The target, an AraC family transcriptional regulator from Fluviispira (the chain shown may be one domain of it): MNVIEMKTPKFLVGIETRTQNSLEIKGEGKIPALWNQFFNFFKIDKKISSDIYAIYSNYESDENGQYDYFIGYEIANPDKYLNGDSYVVKQIEVGTYSVISPINKISENVAYSTWQKIWRMNAKQLGGERLFHTDFEVYTNDKKNGQQSLVNIYLSLKK
The starting binder, a 63-residue miniprotein: ERFPEAIRALRRNGFELNEAELRLARQFVAGASSGASEDEREFLFSIALHILLQMFRLRDRRR

Predicted starting complex, target first:
Amino acid sequence: MNVIEMKTPKFLVGIETRTQNSLEIKGEGKIPALWNQFFNFFKIDKKISSDIYAIYSNYESDENGQYDYFIGYEIANPDKYLNGDSYVVKQIEVGTYSVISPINKISENVAYSTWQKIWRMNAKQLGGERLFHTDFEVYTNDKKNGQQSLVNIYLSLKK
Amino acid sequence: ERFPEAIRALRRNGFELNEAELRLARQFVAGASSGASEDEREFLFSIALHILLQMFRLRDRRR
């Protein structure tokens, strides 16, 4: 776990849905369909990297309430996309974030075990109290550096 | 093409899938196979598998 200050905002373009964990658990969730739509139909010309962002935002309360779930790419210039009906423009705000970077072991289901750990962690263990404003996962294809996390999880913290 | 590999990985992690869940997993793998390069397809498949594993672990969170 590492606490960082994000000093410049990130702008992203992607697709979004609103859901909650209880719906996802019942097999009536919206996240699988959104990933399917993303893999098959979402294309943009200019992205900063091939990294894929999954963003949890607009929380009704905490991890037990409704939230928006977004999948997309980081872009340099959001103005190009502001008038599109097919795309959602998202911002990751400046602020303090706890970064959880599990060691990538696909056979050990690293992303889920990390969320289980996060849900049991208190503010001292996370490096601050969770804000529940914008939390995100970054999926990175970085095989060049040997052992790498496939996903890094960023949790917004109160100041 | 990579569907049997995904199912083996889910089963190694203790998940058994009903028919609807199998169809969902197949759709995921098919979508993730759309990458233009082998490197991109490997990356997308890795994501698809992680999302499937997360989804089924959330299902089992009921206790």

The binding site on the target was a mixed surface. One helix offered Pro32, Trp35, Asn36, Phe39 and Asn40, a largely aromatic patch with amide groups beside it. Glu24, Ile25 and Lys26 lay on a helix too, as did Tyr112. Strand residues Ile52 and Tyr139 added more greasy surface, and loops supplied Ser107, Glu108, Asn109, Asn141, Lys143 and Leu150.

The binder met this site with its second and third helices. On helix 2, Leu24 and Phe28 lay against the target's Pro32, and Phe28 also reached Trp35. On helix 3, Phe43 and Ile47 covered Ile52 and Tyr139, Leu44 and Ala48 touched Phe39, and Asp39 hydrogen-bonded to Asn141. Structures and outcomes alike were computed: tighter or weaker binding was judged from predicted complexes, never measured. Each design below was compared with the parent sequence, meaning the best design up to that point.

The first design changed Gln54 to Thr, on helix 3 of the binder. So, the Thr54 variant versus the parent sequence: it was predicted to bind tighter, and it became the new parent. Gln54 had made only marginal contact with its surroundings, among them the target's Asn109 and Tyr112. Thr54 hydrogen-bonded to Asn109 and rested against Tyr112. A small side chain with both a hydroxyl and a methyl group probably suited this polar and aromatic pair.

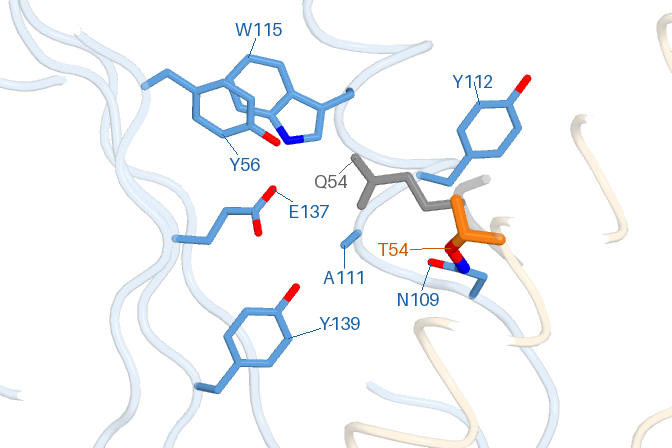
Gln54 to Thr on the binder, old side chain in gray and new one in orange, with target residues including Asn109 and Tyr112 in blue. In every panel, a dashed line is a polar contact in that particular model; a bond that most other predictions lack is treated as absent in the text.

The next design changed Phe28 to Lys, on helix 2. With the parent sequence as the baseline, this swap was predicted to lower affinity for the target by a wide margin, so the parent stayed. Phe28 had sat among the target's Pro32, Trp35, Asn36 and Phe39. With Lys28 the model could not settle on a reliable placement, so no new contacts can be read. A charged side chain was likely a poor match for so greasy a patch.

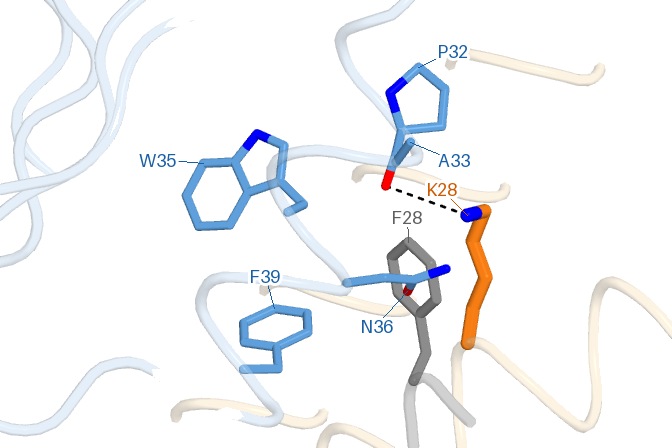
Phe28 to Lys on the binder, near the target's Pro32, Trp35, Asn36 and Phe39.

Two swaps came together in the following design: Leu24 to Ser on helix 2 and Asp39 to Tyr on helix 3. The double variant was built from the parent sequence. Toward the target, it was the weaker binder by prediction, and it was set aside. Leu24 had lain against Asn36, while Ser24 held no lasting contact. Asp39 had paired its negative charge with the target's Lys143 and hydrogen-bonded to Asn141. Tyr39 kept a hydrogen bond to Asn141 only through its backbone and merely leaned on Lys143. Elsewhere, Gln27 lost its hydrogen bonds to Asn36 and Asn40. Losing the charge pair may have contributed, but the two swaps were not separated.

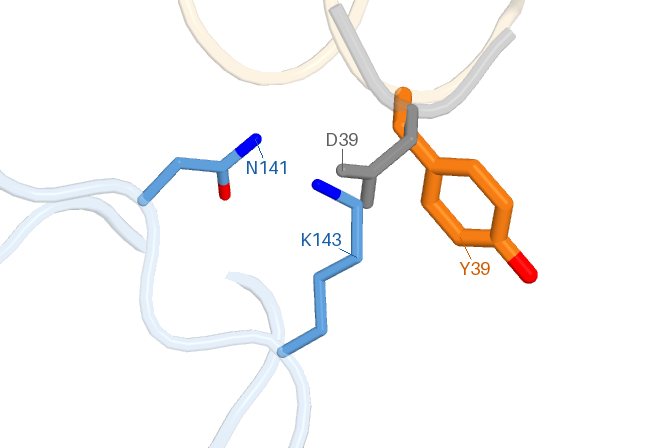
Asp39 to Tyr on the binder, facing the target's Asn141 and Lys143.

Gln27 to Ser, on helix 2, was the swap in the next design. So, the Ser27 variant versus the parent sequence: the variant was predicted to bind tighter, and it was carried forward. Gln27 had hydrogen-bonded to Asn36 through its side chain and to Asn40 through its backbone. Ser27 kept both and added a side-chain hydrogen bond to Asn40. The shorter polar side chain seemed better suited to serving both asparagines.

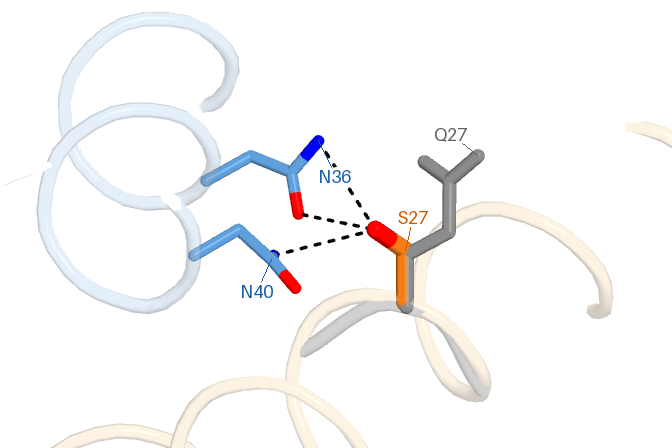
Gln27 to Ser on the binder, beside the target's Asn36 and Asn40.

Next came Leu58 to Asn, toward the end of helix 3. With the parent sequence as the baseline, this swap was predicted to keep affinity for the target about where it was, so the parent stayed. Leu58 had rested on Tyr112. Asn58 hydrogen-bonded to Tyr112 and to the backbone of Glu24, and it also touched Ile25. Against those gains, Leu24 let go of Asn36, Phe28 of Trp35 and Arg57 of Tyr112, which may be why the new polar contacts brought no net benefit.

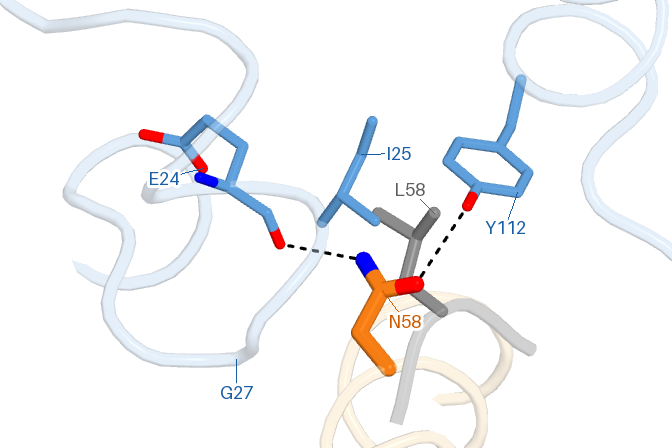
Leu58 to Asn on the binder, near the target's Glu24, Ile25 and Tyr112.

In another design His50 became Ile, midway along helix 3. The Ile50 variant was built from the parent sequence. Toward the target, it was predicted to be neither stronger nor weaker, and the parent was kept. His50 had hydrogen-bonded to the backbone of Ser107 and lain against Asn109 and Val110. Ile50 gave up the hydrogen bond and touched Val110 and Leu150 instead. A polar contact was apparently traded for a greasy one of similar worth.

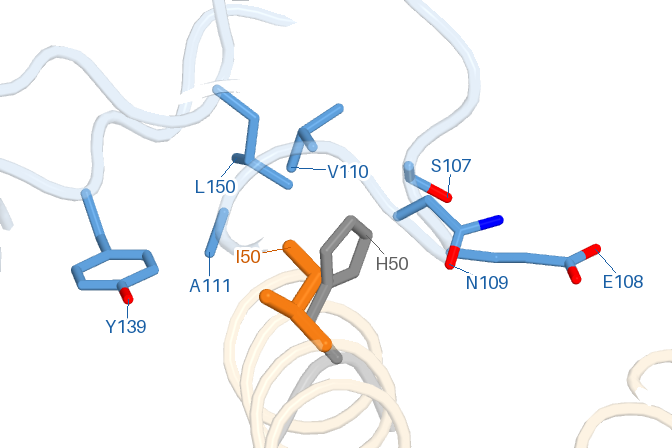
His50 to Ile on the binder, with the target's Ser107, Asn109, Val110 and Leu150 among the residues drawn.

Glu42 to Gln, near the start of helix 3, followed. So, the Gln42 variant versus the parent sequence: the two were predicted to bind about equally, and the parent stayed in place. Both side chains only grazed the target's Lys143. With so little contact before or after, removing the negative charge probably had little to act on.

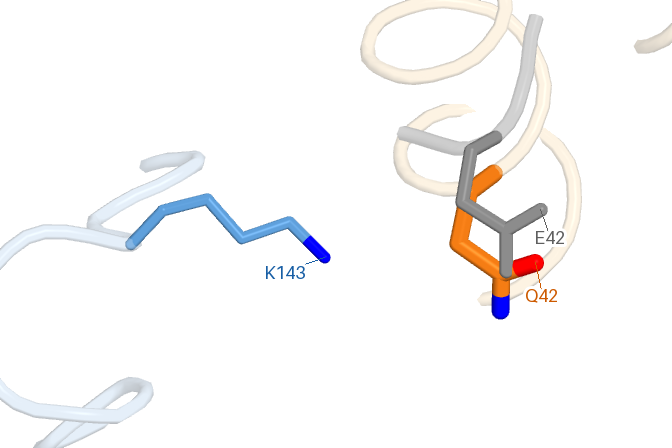
Glu42 to Gln on the binder, near the target's Lys143.

Two helix 3 swaps were then combined: His50 to Gly and Leu58 to Asn. With the parent sequence as the baseline, the pair was predicted to raise affinity for the target, and it became the new parent. His50 had used its side chain to reach the backbone of Ser107, whereas Gly50 hydrogen-bonded to Asn109 through its own backbone. Asn58 again bonded to Tyr112 and to the backbone of Glu24. Asp39 gained a backbone hydrogen bond to Asn141, Ile51 touched Pro32 and Leu53 reached Ser107. Asn58 alone had been neutral, so the gain appeared only with Gly50 present, but Gly50 was not tried alone.

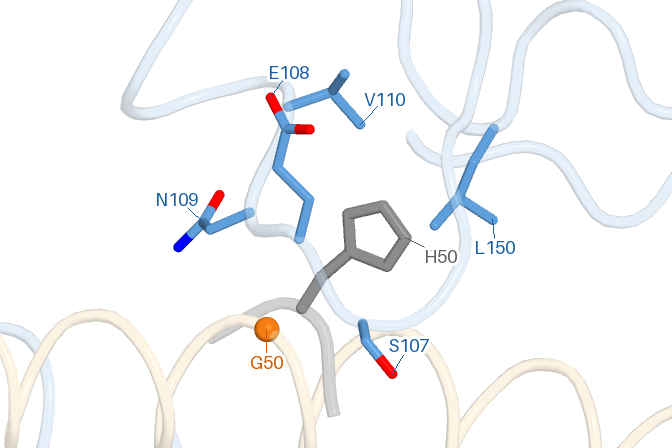
His50 to Gly on the binder, with the target's Ser107, Asn109, Val110 and Leu150 among the residues drawn.

The next design replaced Ala48 with Leu, on the face of helix 3 that met Phe39. The Leu48 variant was built from the parent sequence. Toward the target, it was predicted to be much the weaker binder, and it was dropped. Ala48 had fitted against Phe39; with Leu48, the model gave no dependable position for the complex. The longer side chain may have been too large for the space.

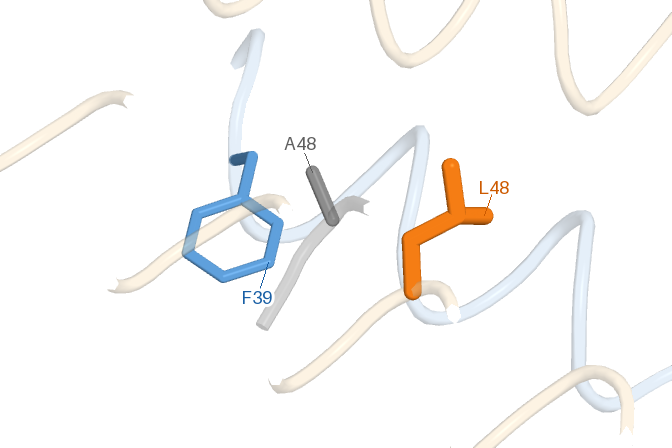
Ala48 to Leu on the binder, facing the target's Phe39.

Phe28 to Ser on helix 2 and Arg62 to Ala near the end of helix 3 were changed together. So, the double variant versus the parent sequence: it was predicted to bind weaker, and the parent stayed. Phe28 had covered Pro32, Trp35, Asn36 and Phe39; Ser28 kept only a hydrogen bond to Asn36. Arg62 had lain along Glu28, and Ala62 touched Ile25 instead. Phe43 also lost Leu150, and Gly50 lost its bond to Asn109. The loss of aromatic surface at position 28 is a plausible cause, though the pair leaves each swap's share open.

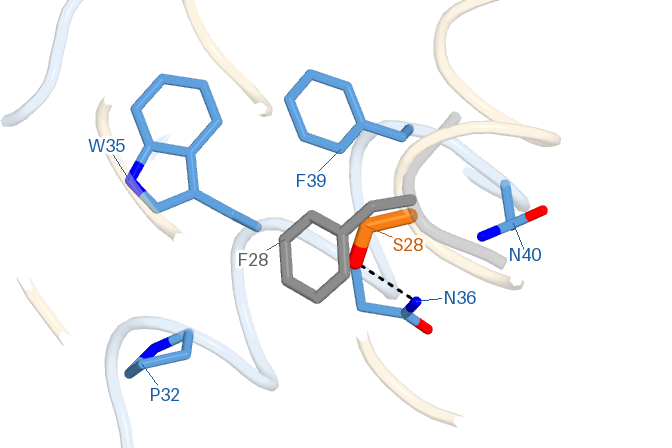
Phe28 to Ser on the binder, near the target's Pro32, Trp35, Asn36 and Phe39.

Another pair on helix 3 changed Leu44 to Asn and Ala48 to Val. With the parent sequence as the baseline, these swaps were predicted to keep affinity for the target about level, and the parent was retained. Both new side chains still touched Phe39, as the old ones had. Ser27 lost its side-chain bond to Asn40, and Phe28 drew away from Phe39. The contacts do not show what balanced those losses.

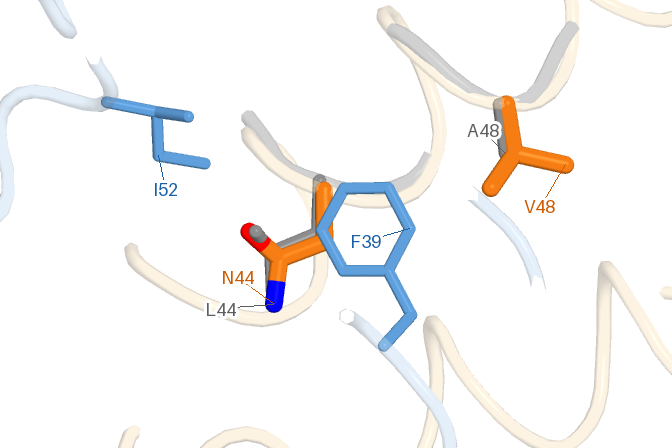
Leu44 to Asn and Ala48 to Val on the binder, near the target's Phe39 and Ile52.

Leu44 to Asn was then made by itself. The Asn44 variant was built from the parent sequence. Toward the target, it was predicted to be the weaker binder, so the parent stayed. Asn44 still touched Phe39, but Phe28 no longer did, Phe43 lost Leu150 and Gly50 lost its bond to Asn109. A polar amide was probably a poorer partner for Phe39 than leucine. Since the pair with Val48 had held level, valine seemed to offset the cost of Asn44.

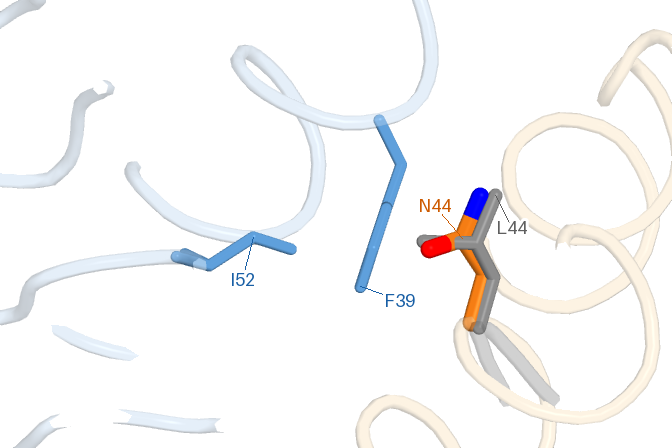
Leu44 to Asn on the binder, near the target's Phe39 and Ile52.

Leu53 to Ser, further along helix 3, was the next swap. So, the Ser53 variant versus the parent sequence: it was predicted to bind weaker, and it was not kept. Leu53 had covered Ser107 and Glu108, while Ser53 only brushed Ser107. Phe28 also lost Trp35, and Gly50 its bond to Asn109. The smaller side chain likely left that loop poorly covered.

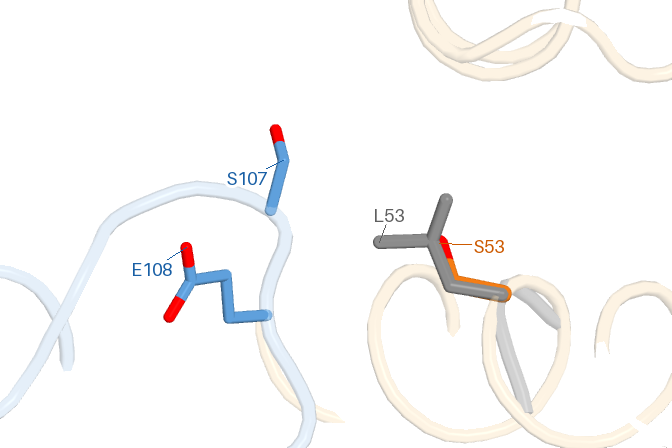
Leu53 to Ser on the binder, near the target's Ser107 and Glu108.

Leu44 to Asn returned in the following design, joined by Leu49 to His, also on helix 3. With the parent sequence as the baseline, the pair was predicted to lower affinity for the target sharply, and the parent stayed. Leu49 had scarcely met Ser107, and His49 hydrogen-bonded to that residue's backbone. Yet Phe43 lost Leu150, Ala48 lost Phe39 and Leu53 lost Ser107. The new hydrogen bond evidently did not make up for the rest.

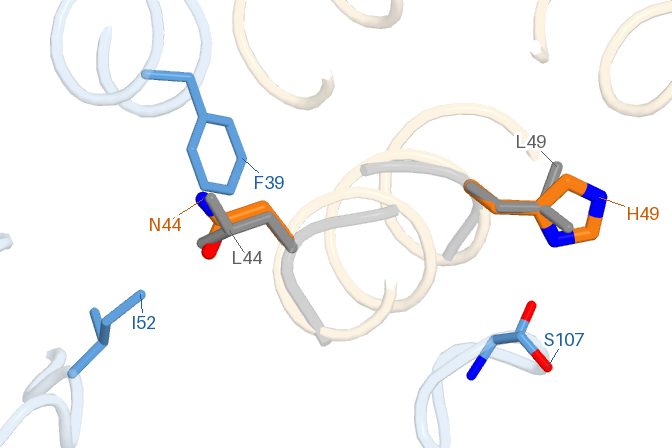
Leu44 to Asn and Leu49 to His on the binder, near the target's Phe39, Ile52 and Ser107.

Leu49 to His was also made alone. The His49 variant was built from the parent sequence. Toward the target, it was predicted to be far the weaker binder, and it was rejected. Leu49 had only slight contact with Ser107, and His49 only slight contact with Ile106. Asp39 lost its backbone bond to Asn141, while Ser46 gained Leu150. These small changes do not explain so large a drop, but they show that His49 was harmful without Asn44.

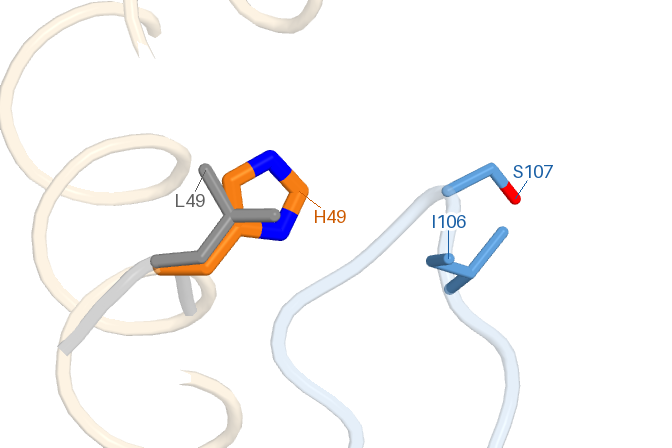
Leu49 to His on the binder, near the target's Ile106 and Ser107.

One more design joined Phe28 to Ser, on helix 2, with Leu49 to His, on helix 3. So, the double variant versus the parent sequence: it was predicted to bind far weaker, and the parent was kept. Ser28 hydrogen-bonded to Asn36 and still touched Phe39, but it lost Pro32 and Trp35. His49 held no lasting contact. Leu24 moved onto Pro32 and Ala33, while the backbone bonds from Asp39 to Asn141 and from Gly50 to Asn109 disappeared. His49 had been enough for a large drop alone, so the added cost of Ser28 cannot be read here.

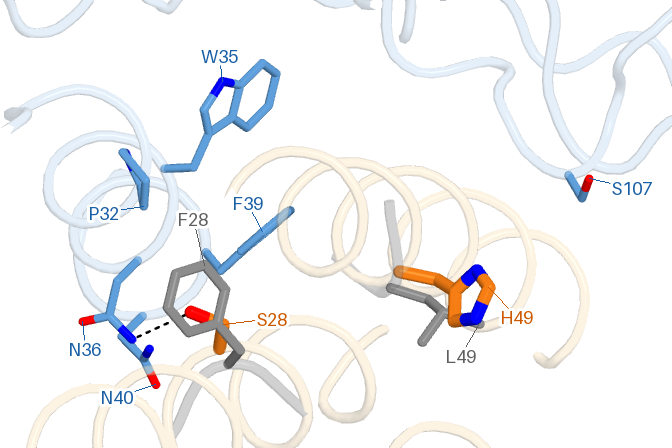
Phe28 to Ser and Leu49 to His on the binder, with the target's Pro32, Trp35, Asn36, Phe39 and Ser107 among the residues drawn.

The best design overall was the parent sequence that stood at the end, carrying Ser27, Gly50, Thr54 and Asn58. It was predicted to bind far better than the starting binder, through a confidently modelled interface: ERFPEAIRALRRNGFELNEAELRLARSFVAGASSGASEDEREFLFSIALGILLTMFRNRDRRR

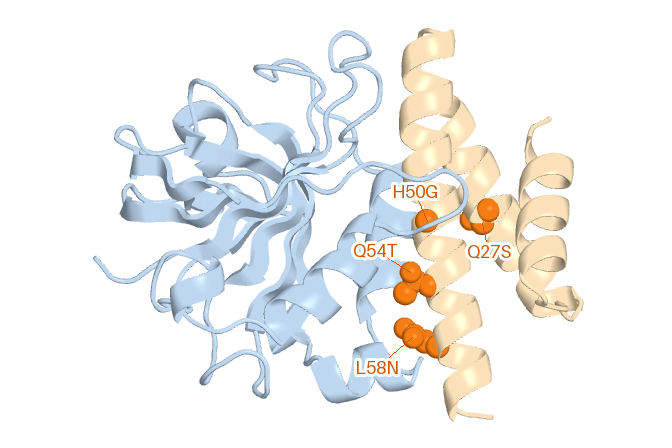
The whole final complex, target in pale blue and binder in pale orange, with side chains that differ from the start as orange spheres.

For this target, the predictions favor a greasy core edged with short polar side chains. Phe28 should stay aromatic over Pro32, Trp35 and Phe39: lysine there was far worse, and serine appeared only in weaker pairs. Leucine is favored at position 44, facing Phe39, since asparagine alone cost affinity. Position 48 wants something small: alanine worked and leucine did badly, while valine was tried only beside Asn44, where the pair held level. Phe43 and Ile47 were never changed, but they cover Ile52 and Tyr139 in the final model.

Around that core, the predictions favor Ser27 for Asn36 and Asn40, and Thr54 for Asn109 and Tyr112. Asn58 reaches Glu24, Ile25 and Tyr112, but it was neutral until paired with Gly50, whose own effect remains untested. Leu53 is worth keeping over Ser107 and Glu108. Leu49 is worth keeping too, although its few contacts do not say why histidine was so costly. An acidic residue at position 39 suits Lys143, with the caution that its replacement was tested only alongside Ser24. Position 42 looks tolerant, at least of glutamine. What to avoid, on these predictions, is charge or lost bulk at position 28, a longer side chain at position 48, and histidine at position 49.